Antibody Fv variants against a ThiamineS protein

The target is a ThiamineS protein from Desulfovibrionales: MDIEIKCFATLSRFTPEGGRMQLDGGTTVAGVMQALGIAADDVKIVFINGIHATPETVLQSGDRLGLFPAVGGG

The starting Fv, with each chain numbered sequentially, is: VH: QITLKESGPTLVKPTQTLTLTCTFSGFSASSTNFEISWIRQPPGKALEWLALINFRDQKLNNPSLKSRLTVTKDTSKNQVVLTMTNMDPVDTATYYCARARFVQIFHYWGQGTLVTVSS VL: DIQMTQSPSSLSTSVGDRVTITCRASQGITFLLAWYQQKPGKAPKLLIYEADILESGVASRFSGSGSGTDFTFTISSLQPEDVATYFCQQFSTNPPTFGQGTKLEIK

All structures and changes in binding described here come from computation, not from measurement.

1. Light T93S trims a CDR-L3 threonine that only grazes target H52. The candidate ranks about level with the starting design, which remains the template. Serine brushes the same histidine, so the threonine's methyl group probably adds little.

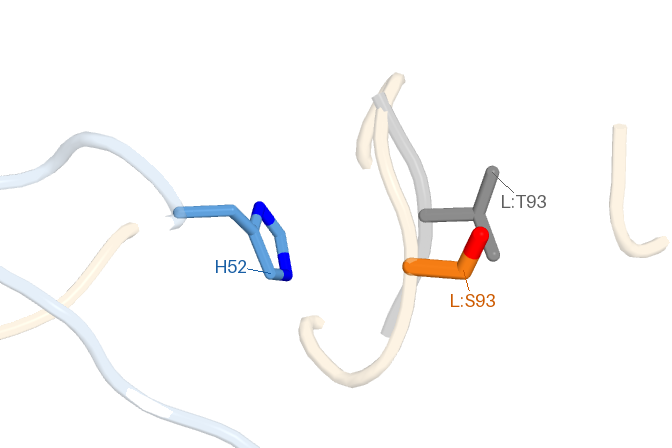
Light T93S beside target H52, with the old side chain in gray, the new one in orange and the target in blue. Only one of the repeated predictions is pictured each time, with dashes for its possible hydrogen bonds; the description keeps to bonds found in a majority of the models.

2. Heavy F102W enlarges a CDR-H3 ring that lies across target strand residues E4, I5, K6, F8, R64 and L65. This is a better predicted binder and becomes the template. Tryptophan meets the same residues, and its broader ring likely covers more of the surface formed by F8 and the aliphatic stems of K6 and R64.

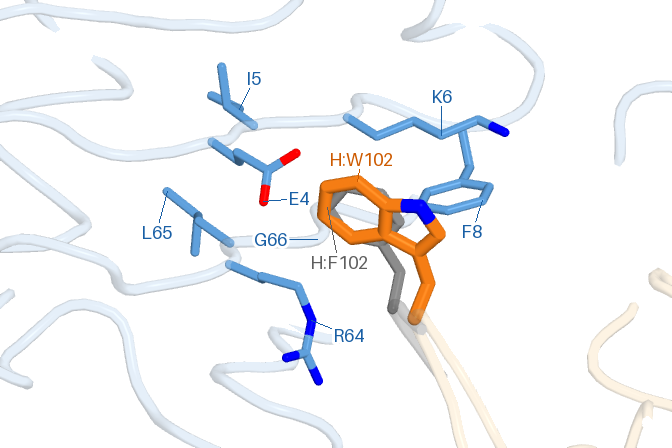
Heavy F102W with target E4, I5, K6, F8, R64 and L65.

3. Light E50R reverses the charge of a CDR-L2 glutamate at the fringe of target F8 and F68. It ranks worse, and glutamate stays. Arginine reaches target A9, but a long, positive side chain may cost more to accommodate here than that contact returns.

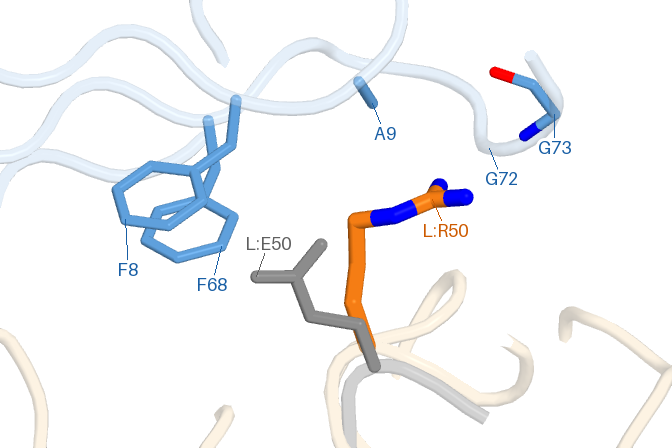
Light E50R near target F8, A9 and F68.

4. Heavy R56T replaces a CDR-H2 arginine that forms a salt bridge with target D63, rests against Q60, and hydrogen bonds to both Q60 and the S61 backbone. The result is a poorer predicted binder and is set aside. Threonine only skims target N49 and D63. Heavy N54 and F55 settle against target N49 and G62 respectively, apparently without making up for the lost polar network.

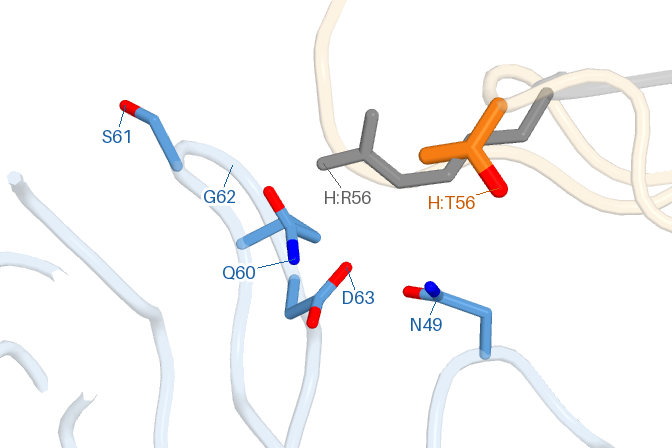
Heavy R56T with target N49, Q60, S61, G62 and D63.

5. Light T30A shortens a CDR-L1 threonine that sits against target A70. The ranking hardly moves, and the template is kept. Alanine retains only a glancing contact with A70, which suggests that threonine gains little from its closer approach.

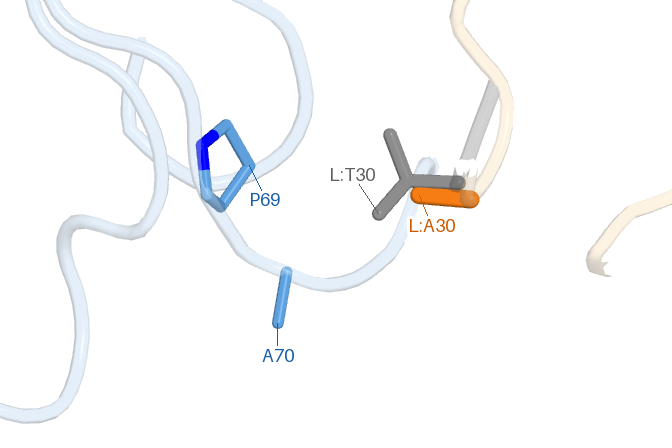
Light T30A next to target P69 and A70.

6. Light T93L puts a larger, nonpolar side chain where threonine brushes target H52. The candidate ranks about the same and is not carried forward. Leucine is just as loosely engaged with H52, while heavy N33 loses its contact with target R64. With serine and leucine both tolerated, light position 93 looks peripheral.

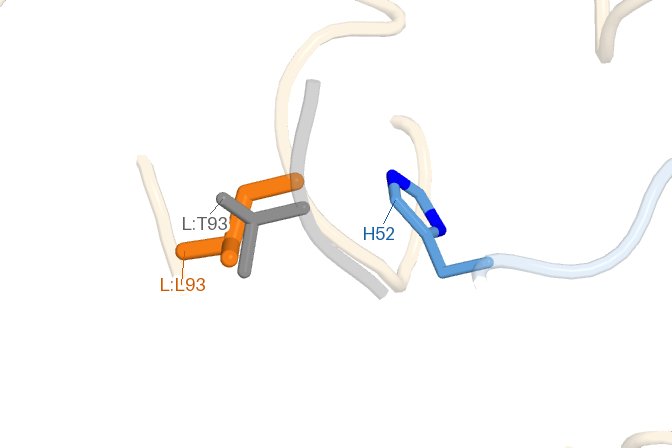
Light T93L beside target H52.

7. Heavy W102Y exchanges the tryptophan spanning target E4, I5, K6, F8, R64 and L65 for a smaller, hydroxyl-bearing ring. Predicted binding is essentially unchanged, so tryptophan stays. Tyrosine lies against K6 and F8 and makes a backbone hydrogen bond with R64. Heavy T32 gains a hydrogen bond to target E4, while heavy N33 and R101 lose their interactions with R64. The new polar contacts may offset the narrower coverage, so ring size is probably not all that matters here.

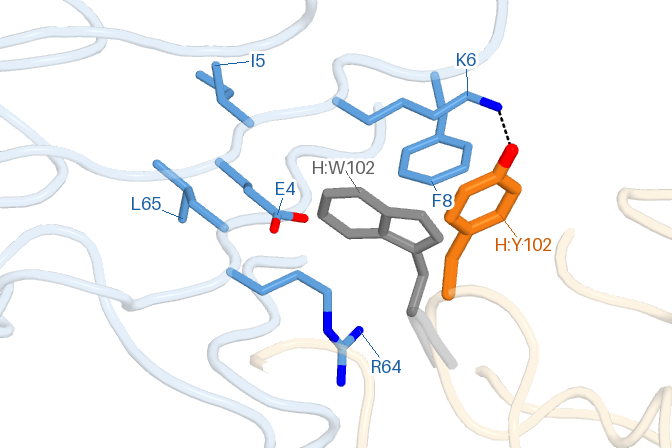
Heavy W102Y with target E4, I5, K6, F8, R64 and L65.

8. Heavy R56Q substitutes a neutral amide for the arginine that engages target Q60, S61 and D63. It ranks alongside the template, which keeps its arginine. Glutamine hydrogen bonds to target N49 instead, heavy N33 gains a hydrogen bond to the target G62 backbone, and heavy F55 comes away from N49. The salt bridge thus seems replaceable, perhaps because glutamine, unlike threonine, is long enough to find another polar partner.

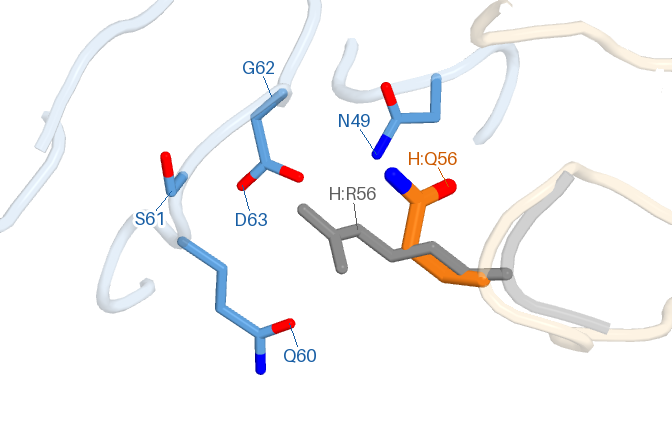
Heavy R56Q with target N49, Q60, S61, G62 and D63.

9. Light T30L swaps the threonine resting on target A70 for a longer, hydrophobic residue. The candidate ranks better and takes over as the template, with heavy W102 retained. Leucine keeps the A70 contact and also reaches target I45. Since alanine makes little difference, the gain likely comes from burying more nonpolar surface rather than from removing the hydroxyl.

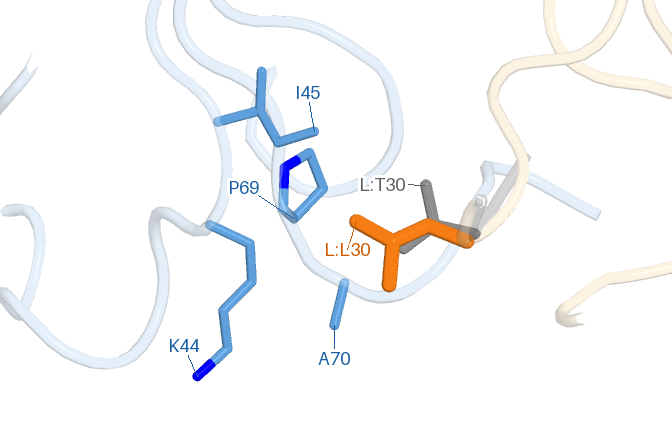
Light T30L among target K44, I45, P69 and A70.

10. Light D52N neutralizes a CDR-L2 aspartate that has no consistent contact with the target. It is neither a better nor a poorer predicted binder, and the template stands. Asparagine just reaches target G73, near the C-terminus, and is presumably too far out for the charge to count.

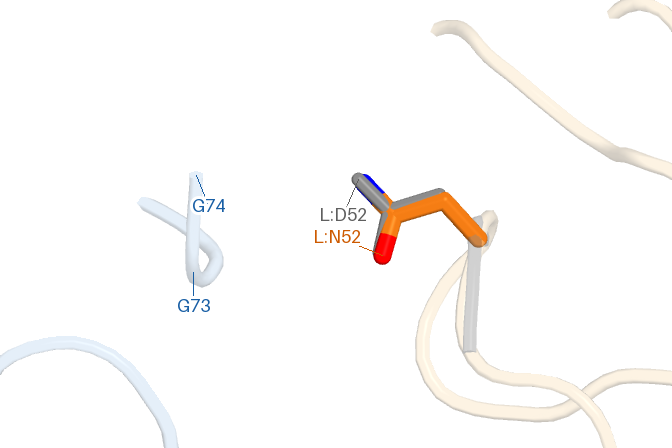
Light D52N near target G73 and G74.

11. Heavy E35Q removes the charge from a CDR-H1 glutamate. In the starting design it forms a salt bridge with target R64, but in the template it only grazes N49 and G50. The mutation ranks better and joins the template. Glutamine makes the same faint contacts, so these do not explain the gain. One possibility is that an amide is easier to shield from water than a carboxylate without a target partner.

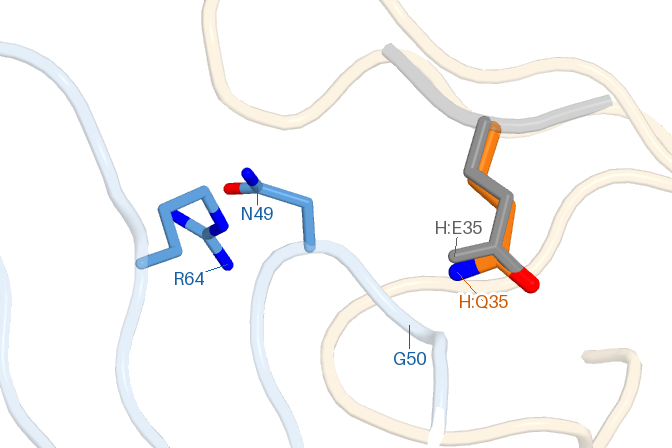
Heavy E35Q with target N49, G50 and R64.

12. Heavy L60V shortens a CDR-H2 leucine that leans on target I51. There is no appreciable change in rank, and leucine is retained. Valine still reaches I51, so either aliphatic side chain appears sufficient.

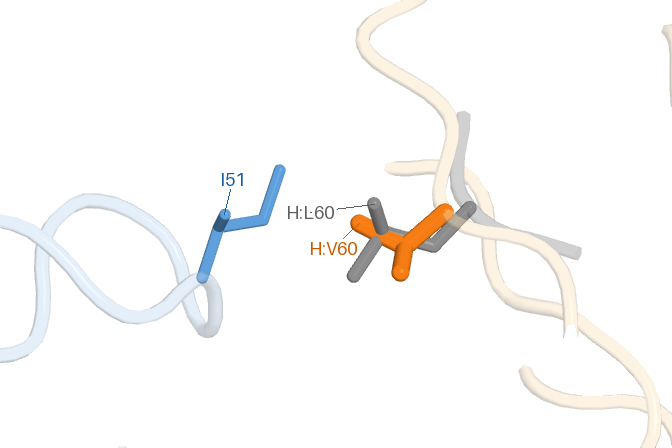
Heavy L60V beside target I51.

13. Heavy N54D turns a CDR-H2 asparagine, hydrogen bonded to the backbone of target N49, into an acid of nearly the same shape. This candidate ranks worse and is dropped. Aspartate loses the bond and only skims N49 and I51, plausibly because it cannot donate a hydrogen to a backbone carbonyl. Its neighbors also rearrange: heavy Q35 takes up a bond to the N49 backbone, heavy Q58 leaves target I51, and heavy T32 trades its contacts with target E4 and R64 for a backbone hydrogen bond to R64. Heavy R101 comes close to the like charge of R64, which may add to the cost.

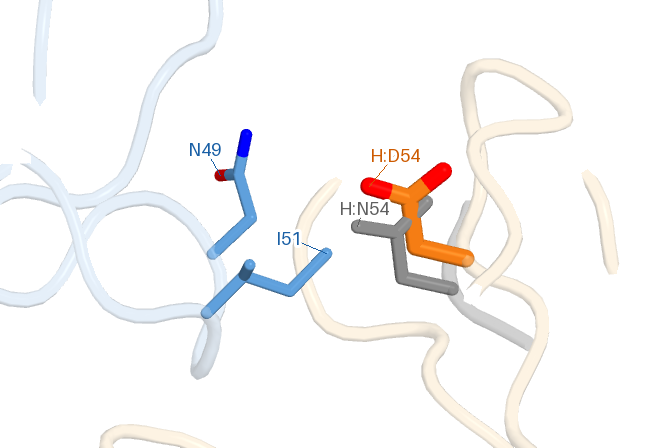
Heavy N54D with target N49 and I51.

14. Light E50I places a branched hydrophobe where glutamate lightly touches target F8, A9 and F68. It is a poorer predicted binder, so the template keeps glutamate. Isoleucine does sit against F8, while heavy T32 loses contact with target R64. Both arginine and isoleucine make closer contact here yet rank worse, hinting that glutamate contributes through its charge or by supporting nearby binder loops.

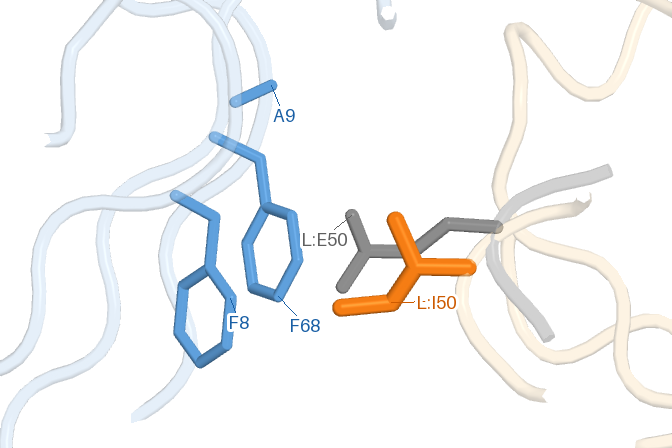
Light E50I near target F8, A9 and F68.

15. Light F31I replaces a CDR-L1 ring nestled among target A9, F68, P69, A70, V71 and G72. The candidate ranks worse, and phenylalanine stays. Isoleucine holds on to G72 alone. Light L30 shifts from target A70 to K44, and heavy T32 and R56 lose their hydrogen bonds to target E4 and Q60 respectively. The flat ring probably fills this site in a way a branched side chain cannot, and may steady the whole Fv on the target.

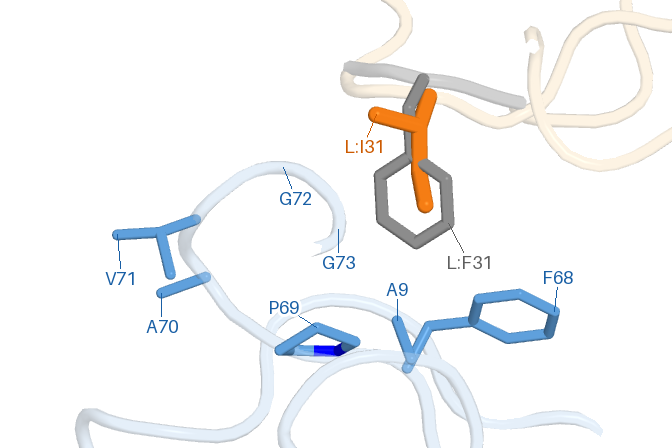
Light F31I with target A9 and the stretch from F68 to G73.

The best design carries heavy E35Q/F102W and light T30L. It ranks far better than the start, and its interface is predicted with confidence. Its sequence is: VH: QITLKESGPTLVKPTQTLTLTCTFSGFSASSTNFQISWIRQPPGKALEWLALINFRDQKLNNPSLKSRLTVTKDTSKNQVVLTMTNMDPVDTATYYCARARWVQIFHYWGQGTLVTVSS VL: DIQMTQSPSSLSTSVGDRVTITCRASQGILFLLAWYQQKPGKAPKLLIYEADILESGVASRFSGSGSGTDFTFTISSLQPEDVATYFCQQFSTNPPTFGQGTKLEIK

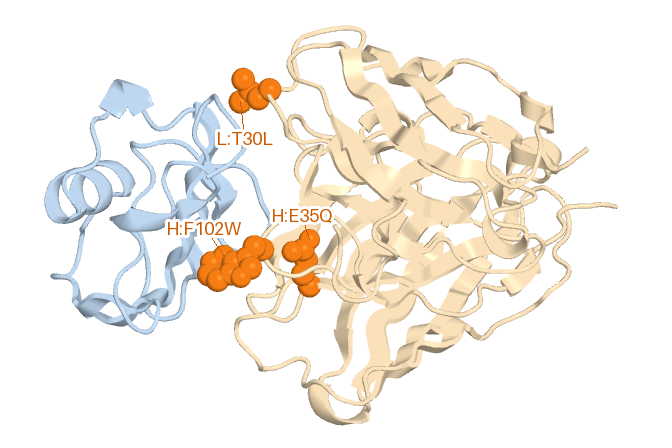
The final complex, with the target in pale blue, the binder in pale orange and the side chains that differ from the start as orange spheres.

The predictions favor a binder that covers the target's exposed nonpolar surface with aromatic and aliphatic side chains. Heavy position 102 suits tryptophan, or about equally tyrosine, over the strand surface around target K6 and F8. Light 31 favors phenylalanine against the target's C-terminal stretch, and light 30 a hydrophobe long enough to span I45 and A70. In the final model, heavy V103 and light L32 and F91 also gather around target F68, though none of them is varied here.

Along the target's polar loops, the predictions favor asparagine at heavy 54 for the N49 backbone, a long polar residue such as arginine or glutamine at heavy 56, and glutamine over glutamate at heavy 35. Light 52, light 93 and heavy 60 tolerate the mutations tried. The changes to avoid are aspartate at heavy 54, threonine at heavy 56, isoleucine in place of the ring at light 31, and arginine or isoleucine in place of light E50, where closer contact comes with poorer predicted binding.